A helical leucine stands out at this site on the DNA mismatch repair protein MutS-like N-terminal domain-containing protein, because it offers an antibody both a hydrophobic side chain and an accessible backbone. The binder is an antibody Fv, and all structures and binding effects described here come from computation, not experiment.

The target sequence is: MKIDEKLDLLNQYQGILLFREGLFLRAYNQSAYILNEILGQQLKLKFYQAAGARNQWIVKCGFPANKINERLPGAALTSFGYRIAGDFDLTDYGQWFGRRCLEENEMNEMAKADSESLLTTSRRRRSSRCI

The starting design is: VH: QVQLQQSGAELVRPGASVTLSCKASGYTKRISNIHWVKQTPVHGLEWIGTIQLILGTTAYNQKFKGKAILTAGKSSSTAYMELRSLTSEDSAVYYCTGNVYAVVYWGQGTLVTVSA VL: DVVMTQTPLSLPVSLGDQASISCRSSQSLVDEDVEIYFHWYLQKPGQSPNLLIYKTSNRASGVPDRFSGSGSGTDFTLKISRVEAEDLGVYFCSQSLYPPHTFGGGTKLEIK

The two are predicted to dock like this:
Amino acid sequence: MKIDEKLDLLNQYQGILLFREGLFLRAYNQSAYILNEILGQQLKLKFYQAAGARNQWIVKCGFPANKINERLPGAALTSFGYRIAGDFDLTDYGQWFGRRCLEENEMNEMAKADSESLLTTSRRRRSSRCI
Amino acid sequence: QVQLQQSGAELVRPGASVTLSCKASGYTKRISNIHWVKQTPVHGLEWIGTIQLILGTTAYNQKFKGKAILTAGKSSSTAYMELRSLTSEDSAVYYCTGNVYAVVYWGQGTLVTVSA
Amino acid sequence: DVVMTQTPLSLPVSLGDQASISCRSSQSLVDEDVEIYFHWYLQKPGQSPNLLIYKTSNRASGVPDRFSGSGSGTDFTLKISRVEAEDLGVYFCSQSLYPPHTFGGGTKLEIK
């Protein structure tokens, strides 16, 4: 399943979608938010621009598929992985996404500047393109 | 300072039921999955099941299905375990356990004694 | 269920000795995953079990570097380079890859 198809399913679903990708179950966008900020799953977040989704910024996280019953007991099996239905509060999702994505960009810019020895221009780039 | 605080010791008769509690305090918002473990001298440590405190959903060791029932309190900070139809084989120390990232917390244990 | 078999059941030592505890699983704990869901716990007298080593070789927070874990497949080892008085108690191995989670029978580390 391609990333744009996953995002289309996600935009139509009320709850969490988990996509099986090799040994892992992956959650995207609001599902990643719900898992970490509401359900306390403490999963590492990765922000990136997806070429297969018109270069939009997306967030993903995941965990090994064999941990599904331990982490999220009662998740329902689907043809692509798992789902958890629910009316989760997404009020802070947009602000959370922008903040976390900006933090990831700042860490990457600092690491790149260190490798290029450009220490005198530590002024942060104006970044608000994580939408 | 994260703590898992368990309810006190229980002395109960065969055939009765008992409900044990496990309350997460400190960084309680971060412990969202609670596991229950039984300890006896004969069988050692046995995993009973898991509850997701926010969803109220559960997974059980097949051995304990029908014996143990896991529920979550309304505040999503307390886990409960009901032990049904008690026999002398249910006499044990029962622990709850949960984690924040790689740090694992255990409750102090609840002794259940089933005696006629 | 995955059976976890510990040896020895009792390990008498003198303070300062090296100690080694073995655990064998009834089936391989190596999956398509690169991480092995095999753990060590220490239960000191009168206390709850506490995590010592997670995912085969990672020391839990506050665990001294005299503790080391190793192994793969079905054979796992915990080593203590210099036993101290606070290391005494019962050591349990466990696996959390295949439900239900299962534990070894324990190894009592005690003074000769």
């Amino acid at each position: 399943m391609k990333i744009d198809e996953k995002l289309d399913l996600l935009n139509q679903y009320q709850g969490i979608l988990l996509f099986r990708e090799g040994l892992f179950l992956r959650a995207y966008n609001q599902s990643a938010y719900i898992l970490n900020e509401i359900l306390g799953q403490q999963l590492k977040l990765k922000f990136y621009q997806a070429a297969g989704a018109r270069n939009q910024w997306i967030v993903k996280c995941g965990f090994p598929a064999n941990k599904i019953n331990e982490r999220l007991p009662g998740a329902a099996l689907t043809s692509f992985g798992y789902r958890i239905a629910g009316d989760f509060d997404l009020t802070d999702y947009g602000q959370w996404f922008g903040r976390r994505c900006l933090e990831e960009n700042e860490m990457n810019e600092m690491a790149k500047a260190d490798s290029e020895s450009l220490l005198t221009t530590s002024r942060r780039r104006r970044s608000s393109r994580c939408i | 300072q994260v703590q898992l605080q368990q309810s006190g010791a229980e002395l109960v008769r065969p055939g009765a039921s008992v409900t044990l509690s496990c309350k997460a305090s400190g960084y309680t918002k971060r412990i969202s999955n609670i596991h229950w473990v039984k300890q006896t001298p004969v069988h050692g440590l046995e995993w009973i099941g898991t509850i997701q405190l926010i969803l109220g959903t559960t997974a059980y060791n097949q051995k304990f299905k029908g014996k143990a029932i896991l529920t979550a309190g309304k505040s999503s900070s307390t886990a409960y375990m009901e032990l049904r139809s008690l026999t002398s084989e249910d006499s044990a120390v029962y622990y709850c356990t949960g984690n924040v990232y790689a740090v694992v917390y255990w409750g102090q244990g609840t002794l259940v004694t089933v005696s006629a | 269920d995955v059976v976890m078999t510990q040896t020895p059941l009792s390990l008498p030592v003198s303070l300062g000795d090296q100690a080694s505890i073995s655990c064998r699983s009834s089936q391989s704990l190596v999956d398509e995953d690169v991480e092995i869901y095999f753990h060590w716990y220490l239960q000191k007298p009168g206390q709850s079990p506490n995590l010592l080593i997670y995912k085969t070789s990672n020391r839990a927070s506050g665990v001294p570097d005299r503790f080391s874990g190793s192994g793969s497949g079905t054979d796992f080892t915990l080593k203590i380079s210099r036993v101290e008085a606070e290391d005494l108690g019962v050591y349990f191995c466990s696996q959390s890859l295949y439900p239900p989670h299962t534990f070894g029978g324990g190894t009592k580390l005690e003074i000769k």

Binder residues are marked HC (heavy chain) or LC (light chain), and unmarked residues belong to the target, including that leucine, L39. Numbering is sequential along each chain. The starting design serves as the initial lead.

The first mutant changes I to L at HC position 54, where the isoleucine rests against L39. With leucine in place, the binder is predicted to fall far short of the current lead. No reliable bound arrangement emerges. Because these side chains are isomers, the position probably depends on branching as well as hydrophobicity.

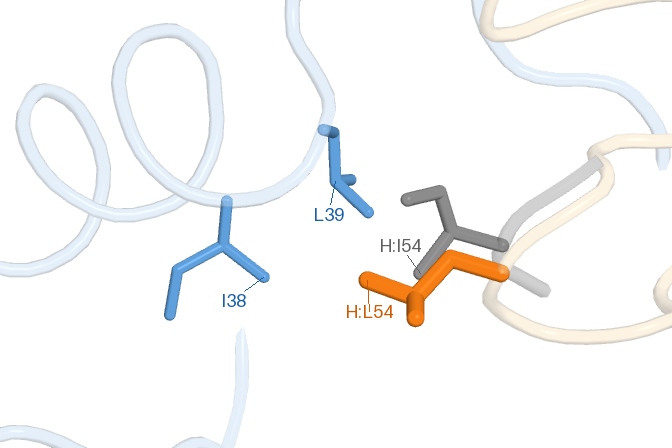
I to L at HC position 54 beside I38 and L39, with the old side chain gray, the new one orange and target residues blue. Throughout, dashed lines are the polar contacts of just the one model drawn; only those that persist from model to model count as bonds in the text.

The same isoleucine, against L39, is next edited from I to V at HC position 54. Once valine is in the sequence, predicted affinity is higher, and this mutant becomes the current lead. Valine contacts both I38 and L39. It keeps the β-branch that leucine lacks, and its compact shape may fit the helix more closely.

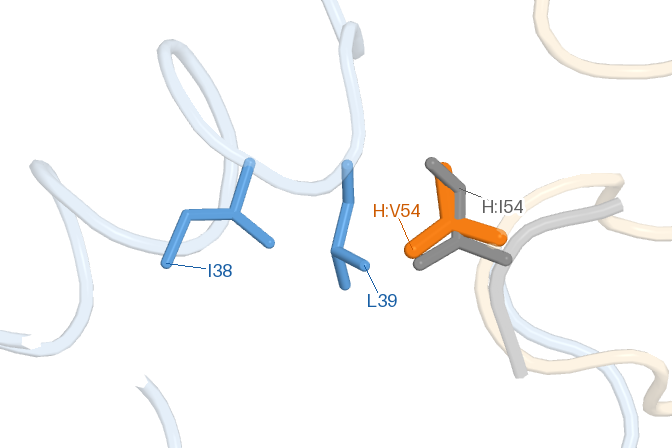
I to V at HC position 54, with I38 and L39.

A double mutant combines N to K at HC position 99 with P to V at LC position 99. The asparagine grazes Q42, while the proline has no persistent partner on the target. The paired change helps computed binding, and both edits are kept. Neither new residue holds a stable contact, so the interface does not explain the gain, and neither edit can be credited alone.

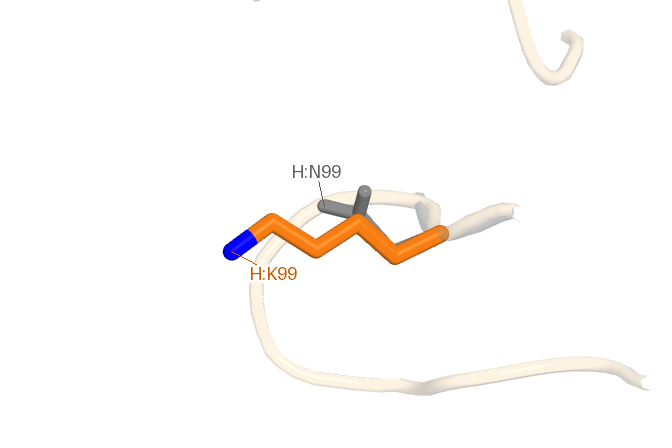
N to K at HC position 99, with no target residue near enough to draw.

Q to K at HC position 52 replaces a glutamine that hydrogen bonds to the L39 backbone and lies against L39 and P73. With this edit applied, modelled binding is greatly reduced, and glutamine stays. The complex cannot be placed with confidence. Lysine may be unable to reproduce the amide's hydrogen bonding, and its charge may be costly to bury.

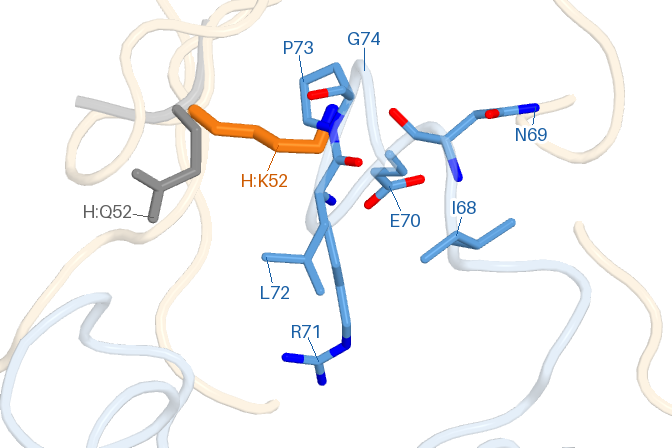
Q to K at HC position 52, overlaid on the earlier pose, with target residues I68 to G74.

T to A at HC position 58 shortens a residue that only brushes P73. With alanine in place, the binder is predicted to outbind the current lead, and replaces it. The alanine remains marginal, but neighbouring HC A59 now settles against P73, suggesting a small adjustment of the loop.

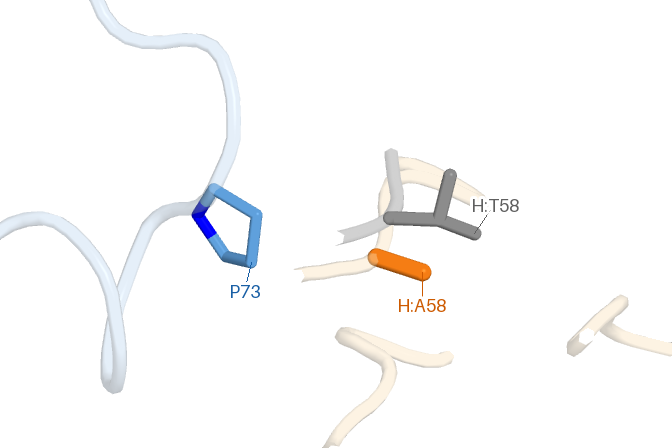
T to A at HC position 58, with P73.

S to D at LC position 96 alters a residue whose backbone hydrogen bonds to K67. Once aspartate is present, computed affinity is essentially unchanged, so serine is retained. The backbone bond persists, with no salt bridge to K67. Elsewhere, HC K29 pairs with E37, HC R30 bonds to the I38 backbone and LC H101 packs against E70, while HC S32 loses its bond to the G40 backbone. A main-chain contact may simply be indifferent to this substitution.

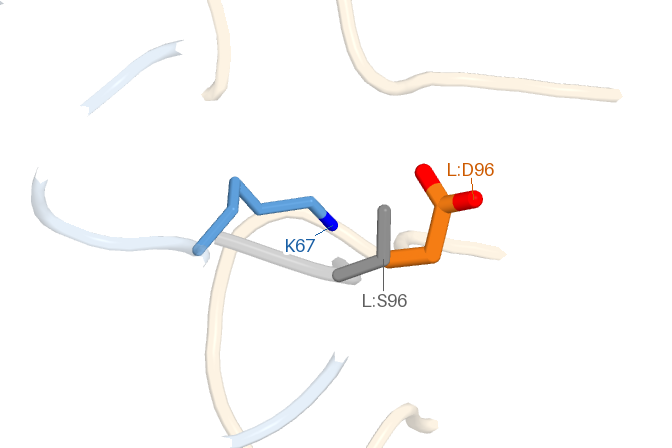
S to D at LC position 96, with K67.

V to L at LC position 99 lengthens a side chain that has no lasting target contact. The change helps predicted binding and is carried forward. Leucine lies against N69 and E70, apparently spanning a gap that proline and valine do not. Even polar residues offer carbon atoms for packing.

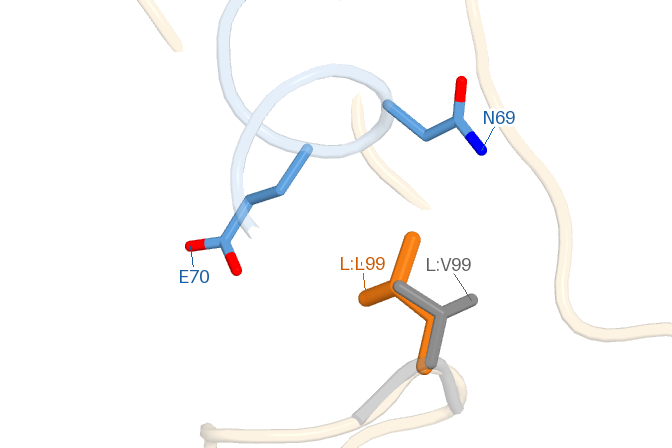
V to L at LC position 99, with N69 and E70.

L to W at LC position 97 replaces a leucine in faint contact with N66 and K67. With tryptophan in place, the binder is expected to roughly match the current lead, which stands. The new residue covers P64, N66 and K67, and its backbone bonds to N66. LC V34 gains contact with F24 as LC E32 leaves L23, so rearrangement may offset the added packing.

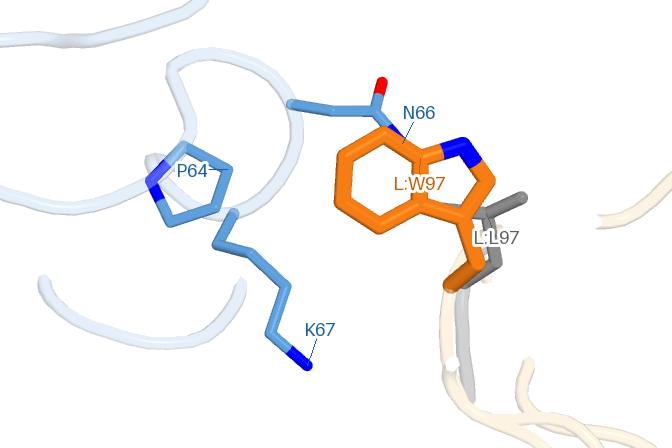
L to W at LC position 97, with P64, N66 and K67.

Another mutant pairs V to Y at HC position 100 with D to L at LC position 33, where the old residues skim Q42 and L23, respectively. Once both are in the sequence, modelled affinity is about the same, and neither is adopted. Tyrosine rests on Q42, and leucine meets L23, F24 and P64. These contacts look chemically suitable and leave the lack of gain unexplained.

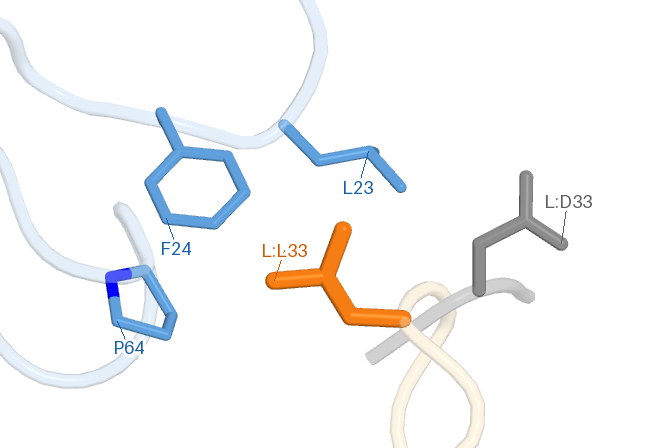
D to L at LC position 33, with L23, F24 and P64.

D to L at LC position 31 removes a charged side chain that scarcely reaches N66. The change is roughly neutral for predicted binding and is set aside. Leucine contacts P64, and the LC L97 backbone bonds to N66. Extra packing around P64 again seems to contribute little.

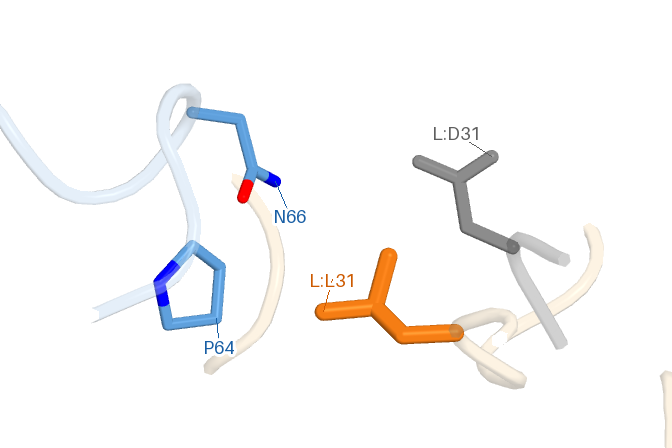
D to L at LC position 31, with P64 and N66 and the old binder overlaid on the new pose.

T to S at HC position 50 comes together with Q to Y at HC position 52. The threonine lies against E70, while the glutamine touches L39 and bonds to its backbone. With both applied, computed binding drops sharply, and the pair is discarded. No dependable pose is found. Losing glutamine is a plausible cause, given the lysine mutant, but the serine may contribute too.

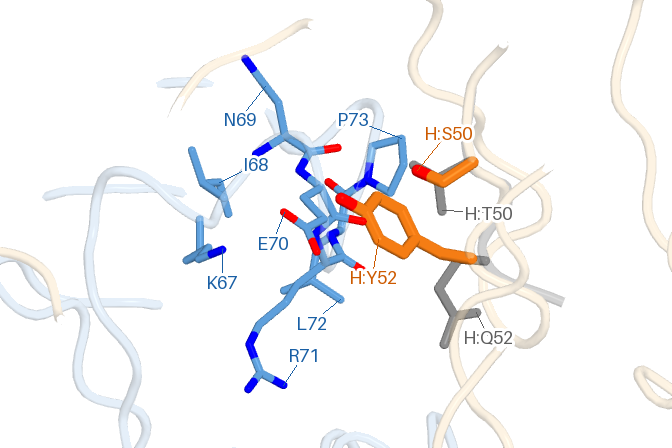
T to S at HC position 50 and Q to Y at HC position 52, overlaid on the earlier pose, with target residues K67 to P73.

Y to W at HC position 101 accompanies D to N at LC position 33. The tyrosine rests on Q42 and bonds to it through its own backbone, while the aspartate grazes L23. With these edits in place, the binder is predicted to underperform the current lead by a wide margin, and neither is kept. Tryptophan instead meets D92, Q95 and R99, and asparagine forms a backbone-to-backbone bond with K44. Packing is lost between HC S32 and G40, HC Q52 and L39, and LC E32 and L23. This suggests a displaced binder, though neither edit is isolated as the cause.

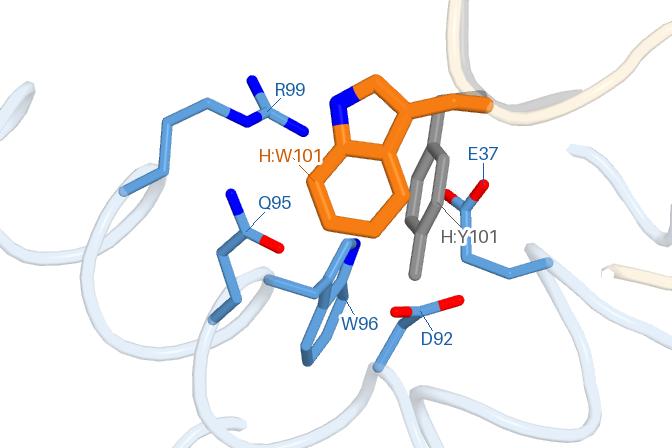
Y to W at HC position 101, with E37, D92, Q95, W96 and R99 and the old binder overlaid on the new pose.

L to Y at HC position 55 replaces a leucine nestled among L39, I84 and F88. Once tyrosine is present, expected affinity is far lower, so leucine remains. The bound geometry is uncertain, but this hydrophobic patch probably cannot accommodate a larger, rigid ring with a polar tip.

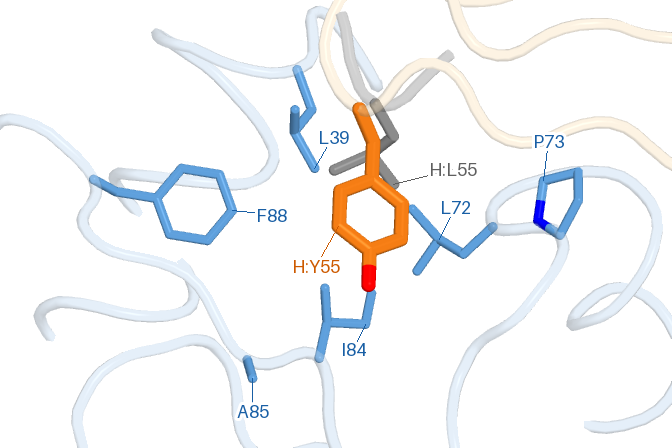
L to Y at HC position 55, with L39, L72, P73, I84, A85 and F88.

S to L at HC position 32 replaces a serine that touches G40 and hydrogen bonds to the L39 and G40 backbones. The change is about neutral for modelled binding and is not retained. Leucine leans on L39, and this hydrophobic contact may compensate for the lost bonds.

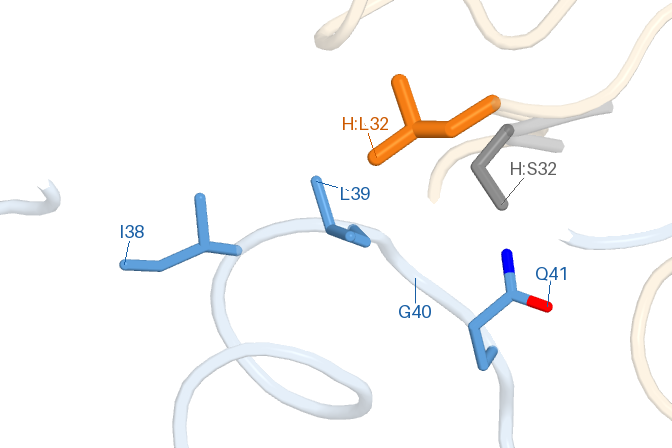
S to L at HC position 32, with I38, L39, G40 and Q41.

S to R at HC position 32 removes the same serine from L39 and G40. With arginine applied, predicted binding is broadly maintained, and the current lead stands. Arginine lies along L39 and G40, and HC Q52 gains contact with P73. As with leucine, packing seems able to substitute for hydrogen bonding.

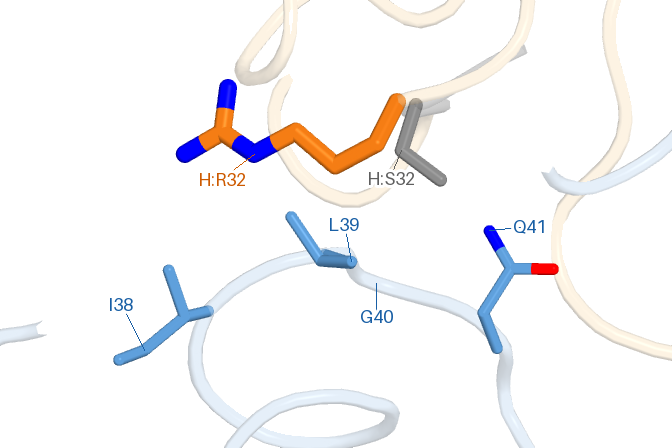
S to R at HC position 32, with I38, L39, G40 and Q41.

Y to N at HC position 101 removes the ring that rests on Q42. With asparagine in place, the binder is predicted to perform much like the current lead, and tyrosine stays. The backbone bond to Q42 survives without the packing, suggesting that the ring is dispensable.

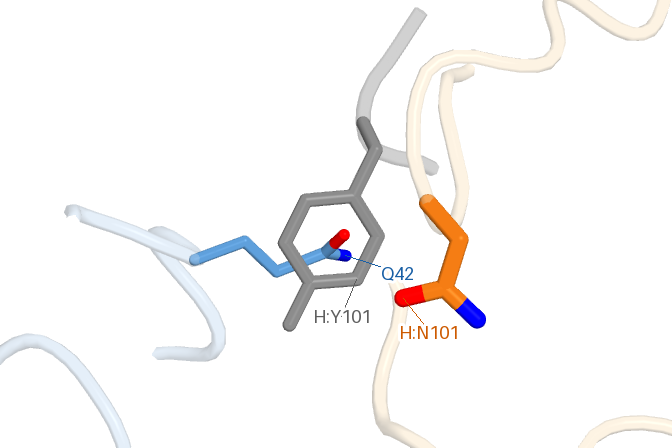
Y to N at HC position 101, with Q42.

The best design overall carries I to V at HC position 54, T to A at HC position 58, N to K at HC position 99 and, by way of valine, P to L at LC position 99. Its interface is modelled with confidence, and it is predicted to bind far better than the starting design.

Its sequence is: VH: QVQLQQSGAELVRPGASVTLSCKASGYTKRISNIHWVKQTPVHGLEWIGTIQLVLGTAAYNQKFKGKAILTAGKSSSTAYMELRSLTSEDSAVYYCTGKVYAVVYWGQGTLVTVSA VL: DVVMTQTPLSLPVSLGDQASISCRSSQSLVDEDVEIYFHWYLQKPGQSPNLLIYKTSNRASGVPDRFSGSGSGTDFTLKISRVEAEDLGVYFCSQSLYLPHTFGGGTKLEIK

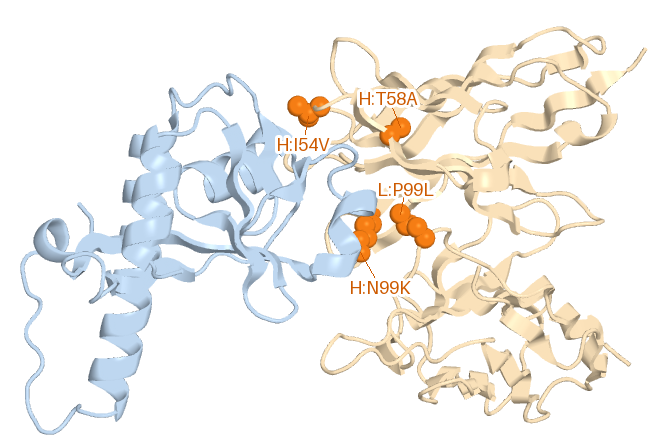
The final complex, with the target pale blue, the binder pale orange and side chains that differ from the start as orange spheres.

The predictions favor a close aliphatic fit around L39: a small β-branched residue at HC position 54, leucine at HC position 55 toward I84 and F88, and beside them glutamine at HC position 52 to bond with the backbone. They also favor alanine at HC position 58 near P73 and leucine at LC position 99 to reach N69 and E70. Lysine at HC position 99 is supported only as part of a pair. HC N33, HC H35 and LC H101 engage E70, HC T57 holds P73 and LC Y37 meets K67, although no mutant tests them.

HC position 32 tolerates varied side chains, and HC position 101 can do without its ring, while added packing around P64 brings no computed advantage. The predictions argue against leucine at HC position 54, lysine at HC position 52 and tyrosine at HC position 55, and against the paired edits that put tyrosine at HC position 52 or tryptophan at HC position 101.